Researcher: The target is ribonuclease P protein component 2 from a Candidatus Aenigmatarchaeota archaeon: MMRVEDKPKLLPPSMRERERYIVFEVISKGDFSYDELSRSIWFTTLAFLGELGASSCGIKLIRNLWDERTKRGVIRCFHNKIEEIRSALTMIRKIGNEDVIVHVLGVTGTIKSAKRKFLGHYYLNDFGERDEG

The starting nanobody, numbered sequentially along its chain, is: QVQLVESGGGLVQAGGSLRLSCAASGYTFSISSMGWFRQAPGKEREGVAAMYLDTGNTLYADSVKGRFTISRDKGKNTVYLQMDSLKPEDTATYYCAAVEMDDDGQGKIHWGQGTQVTVSS

The predicted pose of the binder on its target:
């Protein structure tokens, strides 16, 4: 993960300004385990991003936000690595023995927003509509 | 401590072959993937080949597809890189990498010390 610093780096202003939450959905006919999902994500990240893979992108698959029913999940990453992670996710074609398609549904700045917009944590707006995203 | 032991590098003439090996040991959790990377002088380290150990699925860089083959010993965390039809541009330090997965599904990437491959024209 950490490399020896060539020179001191300034600490980031805040975690919210540096990190983003990528919400994705897996489309497949059959089921797979969370462990199979996580291994596939890390395999694709290693294979496509080289030494700057998952560890340099700040990747964390957030277990408690994985919904087995909807097959939606959330990956945290550094804000400047969103497109790399999006590309790696869409290159996934198998999870376990299941053929899959992975769609990125959106990117948010907070977990609260990811839950509200994409994970079924509805909040009625002032006009009676649900905030689905 | 996870250790990756690489071997098989050397000097070879263009058109020749080499076989690299890498064995992982000392891990606390399972090793889910292993791969090979290379770094030539003055260049960034780049991916060459990777394998998902549970299924044997592989991915290759375009520059080596058809010439290099990643393989493994079944039941062990050892991978090989068969390098055929070597070209001078394949000259680099070759590094083994492995992904160790924890109980929470987070990966940690471990690197070997590297083995030199030199292809003379």
């Amino acid at each position: 993960m950490m490399r020896v610093e060539d020179k001191p780096k300034l600490l980031p202003p805040s975690m919210r300004e540096r990190e983003r939450y990528i919400v994705f959905e897996v489309i497949s006919k059959g089921d797979f385990s969370y462990d199979e999902l996580s291994r596939s994500i890390w395999f694709t990240t290693l294979a496509f991003l080289g030494e700057l893979g998952a560890s340099s992108c700040g990747i964390k698959l957030i277990r408690n936000l994985w919904d087995e029913r909807t097959k939606r999940g959330v990956i945290r990453c550094f804000h400047n690595k969103i497109e790399e992670i999006r590309s790696a996710l869409t290159m996934i074609r198998k999870i376990g023995n299941e053929d899959v398609i992975v769609h990125v549904l959106g990117v948010t700045g907070t977990i609260k927003s990811a839950k509200r917009k994409f994970l079924g944590h509805y909040y009625l707006n002032d006009f009676g509509e649900r905030d689905e995203g | 401590q996870v250790q990756l032991v690489e071997s098989g590098g050397g000097l070879v003439q263009a058109g020749g072959s080499l076989r690299l090996s890498c064995a992982a040991s000392g891990y606390t959790f399972s090793i889910s993937s292993m791969g090979w990377f290379r770094q030539a002088p003055g260049k960034e380290r780049e991916g060459v080949a990777a394998m998902y150990l549970d299924t044997g699925n592989t991915l290759y860089a375009d520059s080596v597809k058809g010439r290099f083959t990643i393989s493994r010993d079944k039941g062990k965390n050892t991978v090989y890189l068969q390098m055929d039809s070597l070209k001078p541009e394949d000259t680099a330090t070759y590094y083994c990498a492995a992904v160790e997965m924890d109980d929470d599904g987070q990966g940690k990437i471990h690197w070997g010390q590297g083995t030199q491959v030199t292809v003379s024209s």

Modeller: All structures and binding effects here are computed predictions, not measurements.

Researcher: Characterise the effect of Val99Met, in CDR3, on binding.

Modeller: Very unfavourable: predicted binding falls far below the start. Val99 rests against the target's helical Trp42 and Leu46, whereas the mutant has no reliable placement. Methionine is also hydrophobic, so its extra length may be the problem.

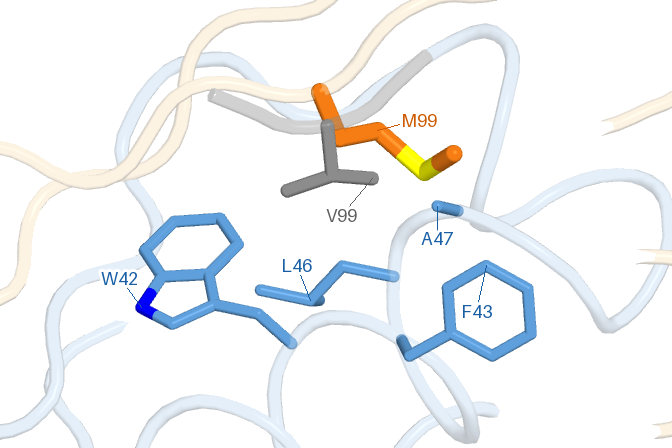
Val99Met near the target's Trp42, Phe43, Leu46 and Ala47, with the old side chain gray, the new one orange and target residues blue. Dashes in these pictures mark polar contacts in a single prediction; some don't hold up in repeat predictions, and the text doesn't count them.

Researcher: Is Met101Gln, also in CDR3, an upgrade or a downgrade?

Modeller: A large predicted downgrade. Met101 lies against the target's Ser38, Arg39 and Trp42, and with glutamine the binding arrangement becomes uncertain. A polar amide probably substitutes poorly for methionine beside the tryptophan ring.

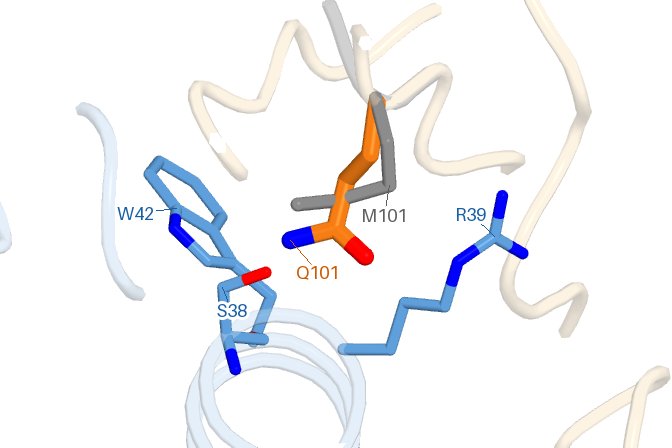
Met101Gln laid onto the earlier design's pose, with the target's Ser38, Arg39 and Trp42.

Researcher: Is the binder improved by Gly105Asn in CDR3?

Modeller: It appears so in the predictions. Gly105 only grazes the target. Asparagine meets the target's Tyr34 and Asp35, hydrogen-bonds to Asp35 and makes a backbone hydrogen bond with Ser38. These gains seem to outweigh the loss of backbone hydrogen bonds from binder Asp103 and Asp104 to target Arg63 and Tyr34, and of binder Gln106's contact with target Lys60. This becomes the best design so far.

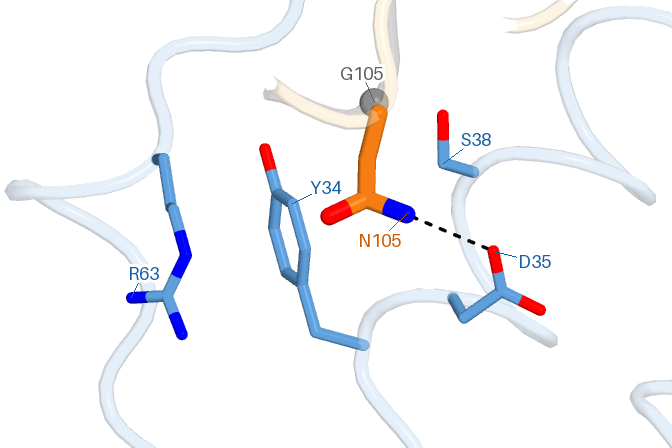
Gly105Asn with the target's Tyr34, Asp35, Ser38 and Arg63.

Researcher: Would Ala97Thr, at the base of CDR3, tighten or loosen the grip?

Modeller: Loosen it greatly, by prediction. Ala97 just brushes the target's Leu46, and the mutant finds no convincing fit. That faint contact explains little, though a branched, polar side chain might disturb the base of the loop.

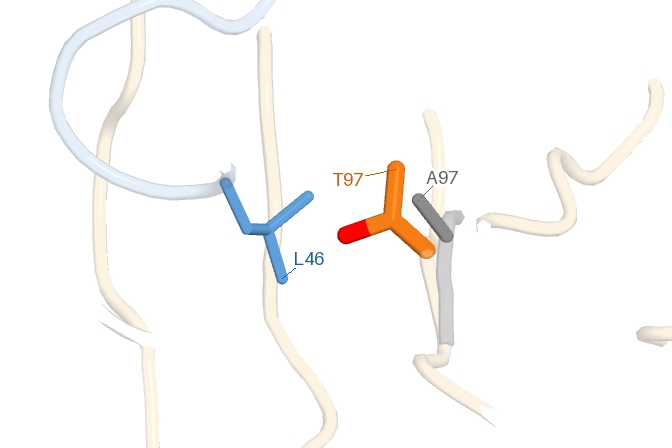
Ala97Thr beside the target's Leu46.

Researcher: How would you characterise Gly107Leu in CDR3?

Modeller: Strongly unfavourable for predicted binding. Gly107 sits at the edge of the target's Trp42, and with leucine the complex cannot be modelled with confidence. There may be little room, or the loop may need glycine's backbone freedom.

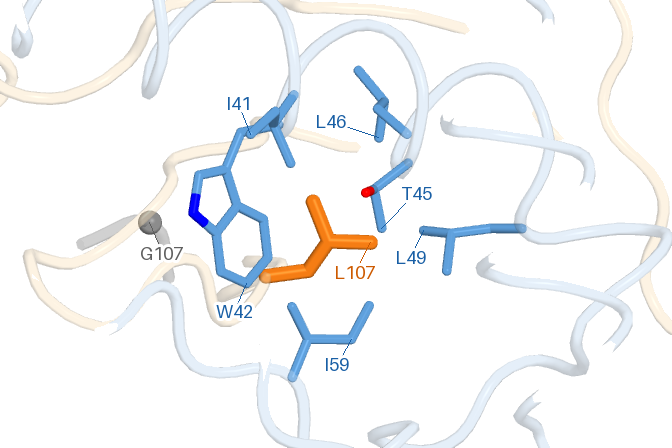
Gly107Leu laid onto the earlier design's pose, with the target's Ile41, Trp42, Thr45, Leu46, Leu49 and Ile59.

Researcher: Is Met101Tyr an upgrade or a downgrade?

Modeller: A steep predicted downgrade. No dependable arrangement replaces methionine's contacts with the target's Ser38, Arg39 and Trp42. A broad, rigid ring may not fit where a flexible chain does.

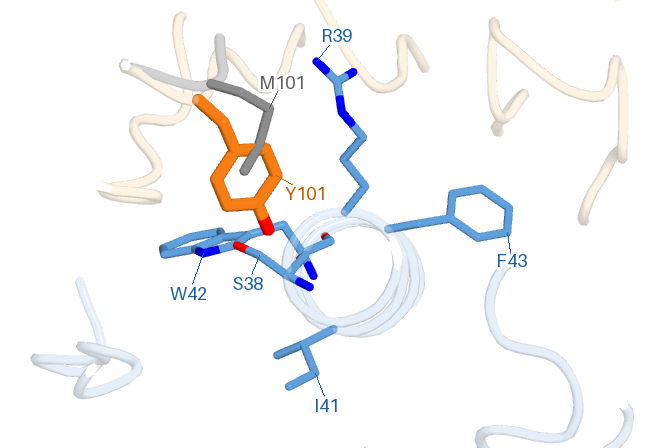
Met101Tyr laid onto the earlier design's pose, with the target's Ser38, Arg39, Ile41, Trp42 and Phe43.

Researcher: Does Met101Leu improve the binder?

Modeller: It appears not; predicted binding is far worse. Leucine keeps the hydrophobic character that methionine offers the target's Trp42, yet this mutant has no trustworthy placement. Its branching may fit the present surroundings poorly, but the contacts cannot settle that.

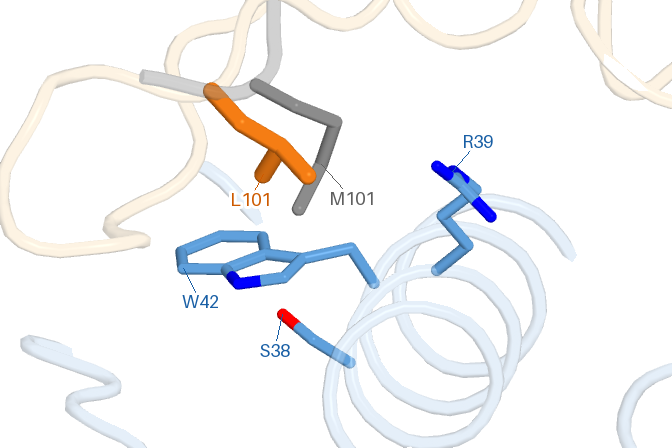
Met101Leu with the target's Ser38, Arg39 and Trp42.

Researcher: Would Tyr52Gln, in CDR2, tighten or loosen the grip?

Modeller: It is predicted to tighten it. Tyrosine touches the target's Arg39 and Phe43, while glutamine keeps only Phe43. Binder Ile109 and Trp111 pick up target Ala54 and Gly50, while binder Met101 leaves target Arg39 and Ile109 leaves target Trp42. The slimmer side chain may let the nanobody settle better, although these exchanges give no clear explanation. The best design so far now carries Gln52 and Asn105.

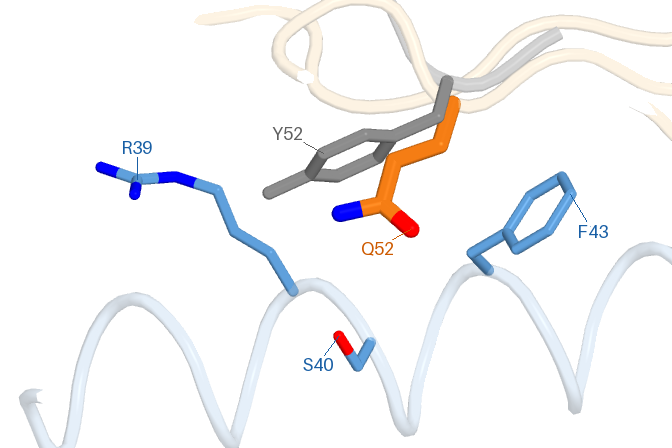
Tyr52Gln with the target's Arg39, Ser40 and Phe43.

Researcher: Characterise the effect of Gly107Asn.

Modeller: Unfavourable: predicted binding suffers. Asparagine makes fuller contact with the target's Trp42 than glycine does, but the nanobody shifts. Binder Gln52 gains a hydrogen bond to target Ser40 and binder Thr55 reaches target Lys94. Meanwhile framework Phe37 loses target Leu46 and Gly50, and binder Leu59 loses target Phe48. Together with the leucine result, this suggests that a side chain here costs more than it adds.

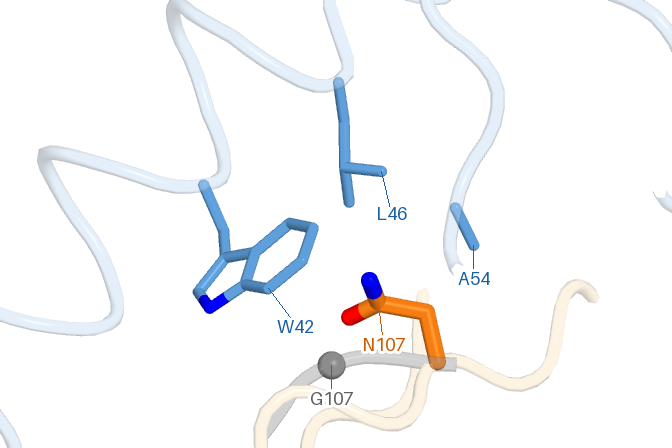
Gly107Asn with the target's Trp42, Leu46 and Ala54.

Researcher: Is Val99Leu an upgrade or a downgrade?

Modeller: A predicted downgrade. In the best design so far, valine contacts the target's Leu46, and leucine reaches Trp42 too. Binder Asn105 also gains contacts, but binder Phe37, Leu59 and Ile109 lose target Leu46, Phe48 and Ala54, respectively. Like methionine, leucine may be too long to let its neighbours pack well.

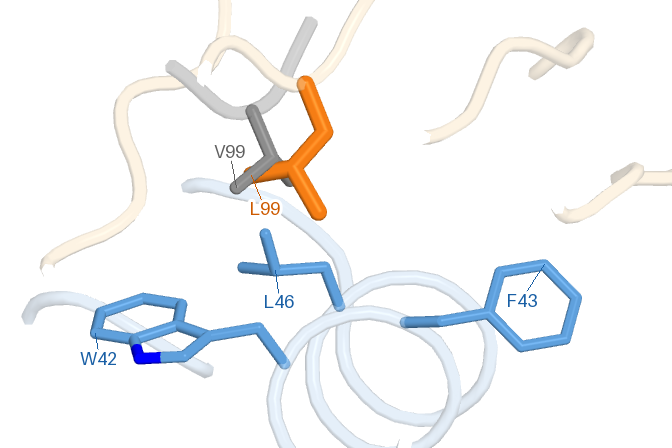
Val99Leu with the target's Trp42, Phe43 and Leu46.

Researcher: Is the binder improved by Gln106Tyr in CDR3?

Modeller: It appears not; modelled binding worsens. Glutamine hydrogen-bonds to the backbone of Leu61 in a target loop, whereas tyrosine makes no lasting contact. Binder Leu59 also loses target Phe48, and new contacts from binder Asn105 and Ile109 do not compensate. The flexible amide seems better suited to reaching that backbone.

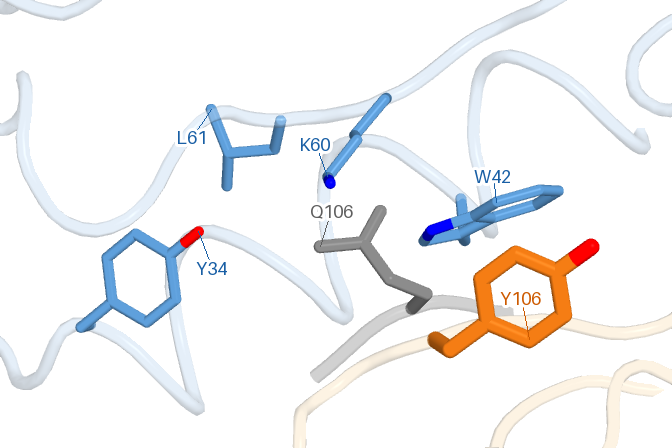
Gln106Tyr with the target's Tyr34, Trp42, Lys60 and Leu61.

Researcher: Would Thr58Val, in CDR2, tighten or loosen the grip?

Modeller: Neither, likely; predicted binding is about the same. Both residues only skim the target's Phe43, so swapping a hydroxyl for a methyl probably matters little. Binder Asn105 gains a contact with target Ser38, but the mutation is not kept.

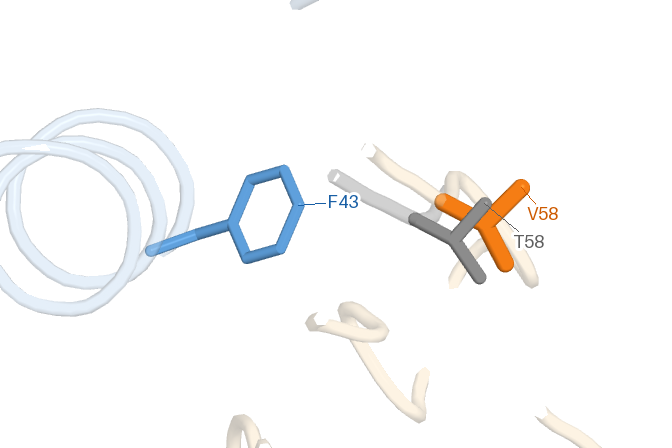
Thr58Val beside the target's Phe43.

Researcher: Characterise the effect of Asn105Lys.

Modeller: Neutral: predicted binding is essentially unaltered. Asparagine here touches the target's Tyr34 and hydrogen-bonds to Asp35 and Arg63. Lysine keeps Tyr34, forms a salt bridge with Asp35 and makes a backbone hydrogen bond with Ser38, while binder Asp104 pairs with target Arg63. One polar network seems to replace another of similar value, and Asn105 stays.

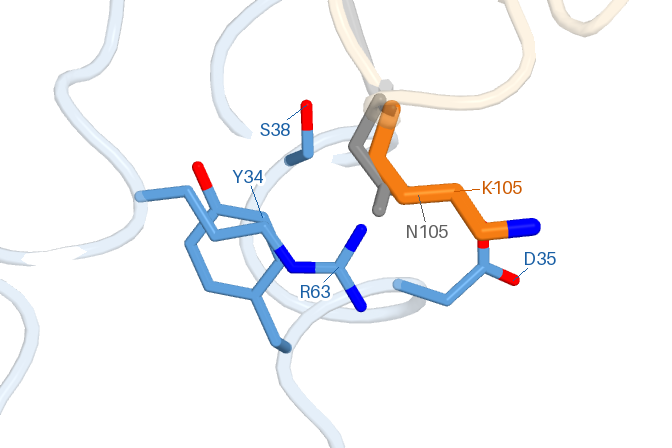
Asn105Lys with the target's Tyr34, Asp35, Ser38 and Arg63.

Researcher: On the best design so far, is Met101Leu an upgrade or a downgrade?

Modeller: A predicted upgrade. Methionine here contacts the target's Ser38 and Trp42, and leucine contacts Arg39 and Trp42. Binder Asn105 now rests against target Ser38 and hydrogen-bonds to it, while binder Asp54 adds packing against target Arg39.

The earlier Leu101 mutant differs only in having Tyr52, so leucine's predicted benefit depends on position 52. Both positions can reach the target's Arg39, and removing the tyrosine ring may make room for leucine. Leu101 joins the best design so far.

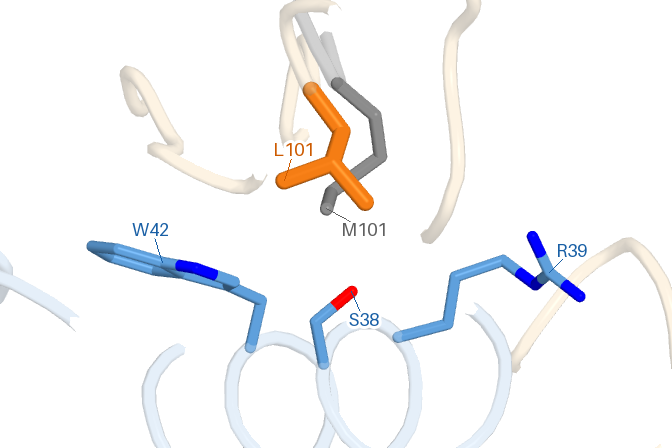
Met101Leu with the target's Ser38, Arg39 and Trp42.

Researcher: Does Ala50Val, in CDR2, improve the binder?

Modeller: It appears not; predicted binding hardly changes. Alanine touches the target's Phe43, valine adds Leu46 and Ala47, and binder Asn57 also reaches Phe43. However, the target's Glu51 loses its salt bridge with framework Arg45 and its contact with framework Trp111. The gains and losses may cancel, and Ala50 stays.

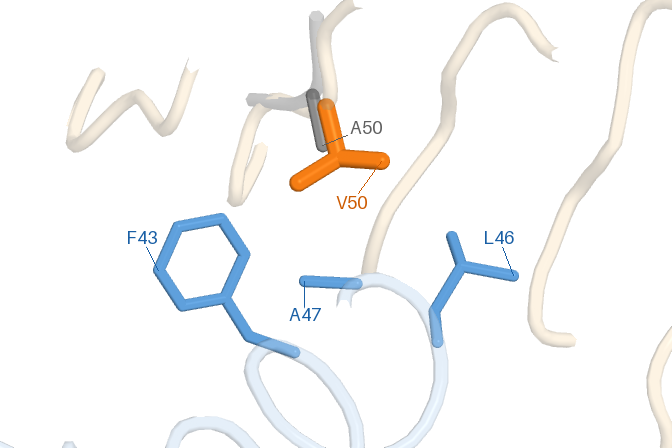
Ala50Val with the target's Phe43, Leu46 and Ala47.

Researcher: Would Gly35Ser, in CDR1, tighten or loosen the grip?

Modeller: It is expected to loosen it. Glycine lightly touches the target's Leu46, and serine holds no consistent contact. Binder Ser30 gains a hydrogen bond to target Arg39, but binder Asp54 loses its salt bridge to that arginine and binder Ser33 loses target Phe43. Even a small side chain may unsettle the neighbouring packing.

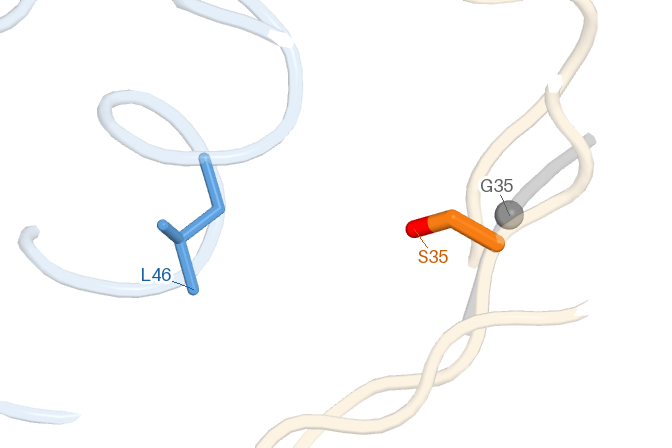
Gly35Ser beside the target's Leu46.

Researcher: Which design is best overall?

Modeller: The one carrying Tyr52Gln, Met101Leu and Gly105Asn, with a confidently modelled interface and far better predicted binding than the start: QVQLVESGGGLVQAGGSLRLSCAASGYTFSISSMGWFRQAPGKEREGVAAMQLDTGNTLYADSVKGRFTISRDKGKNTVYLQMDSLKPEDTATYYCAAVELDDDNQGKIHWGQGTQVTVSS

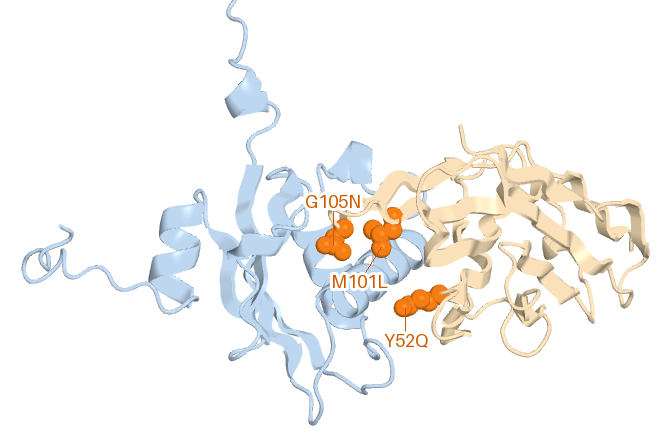
The final complex, with the target pale blue, the binder pale orange and side chains that differ from the start as orange spheres.

Researcher: What does this target want from a binder?

Modeller: The predictions favor compact hydrophobic side chains against the target's helical Trp42, Phe43 and Leu46. The binder supplies Val99, Ile109, Leu59 and framework Phe37, along with Leu101, which is favored with Gln52 beside it but not with Tyr52.

Around that core, they favor polar partners. Binder Asp54 and Arg45 form salt bridges with target Arg39 and Glu51. Binder position 105 suits asparagine or lysine facing target Asp35 and Ser38, and binder Gln106 supplies an amide for the backbone of target Leu61.

They disfavor enlarging the binder's Gly35, Ala97, Val99 or Gly107, putting glutamine or tyrosine at 101 (both tried only with Tyr52), and putting tyrosine at 106. An extra local contact seems worthwhile only when the rest of the interface can accommodate it.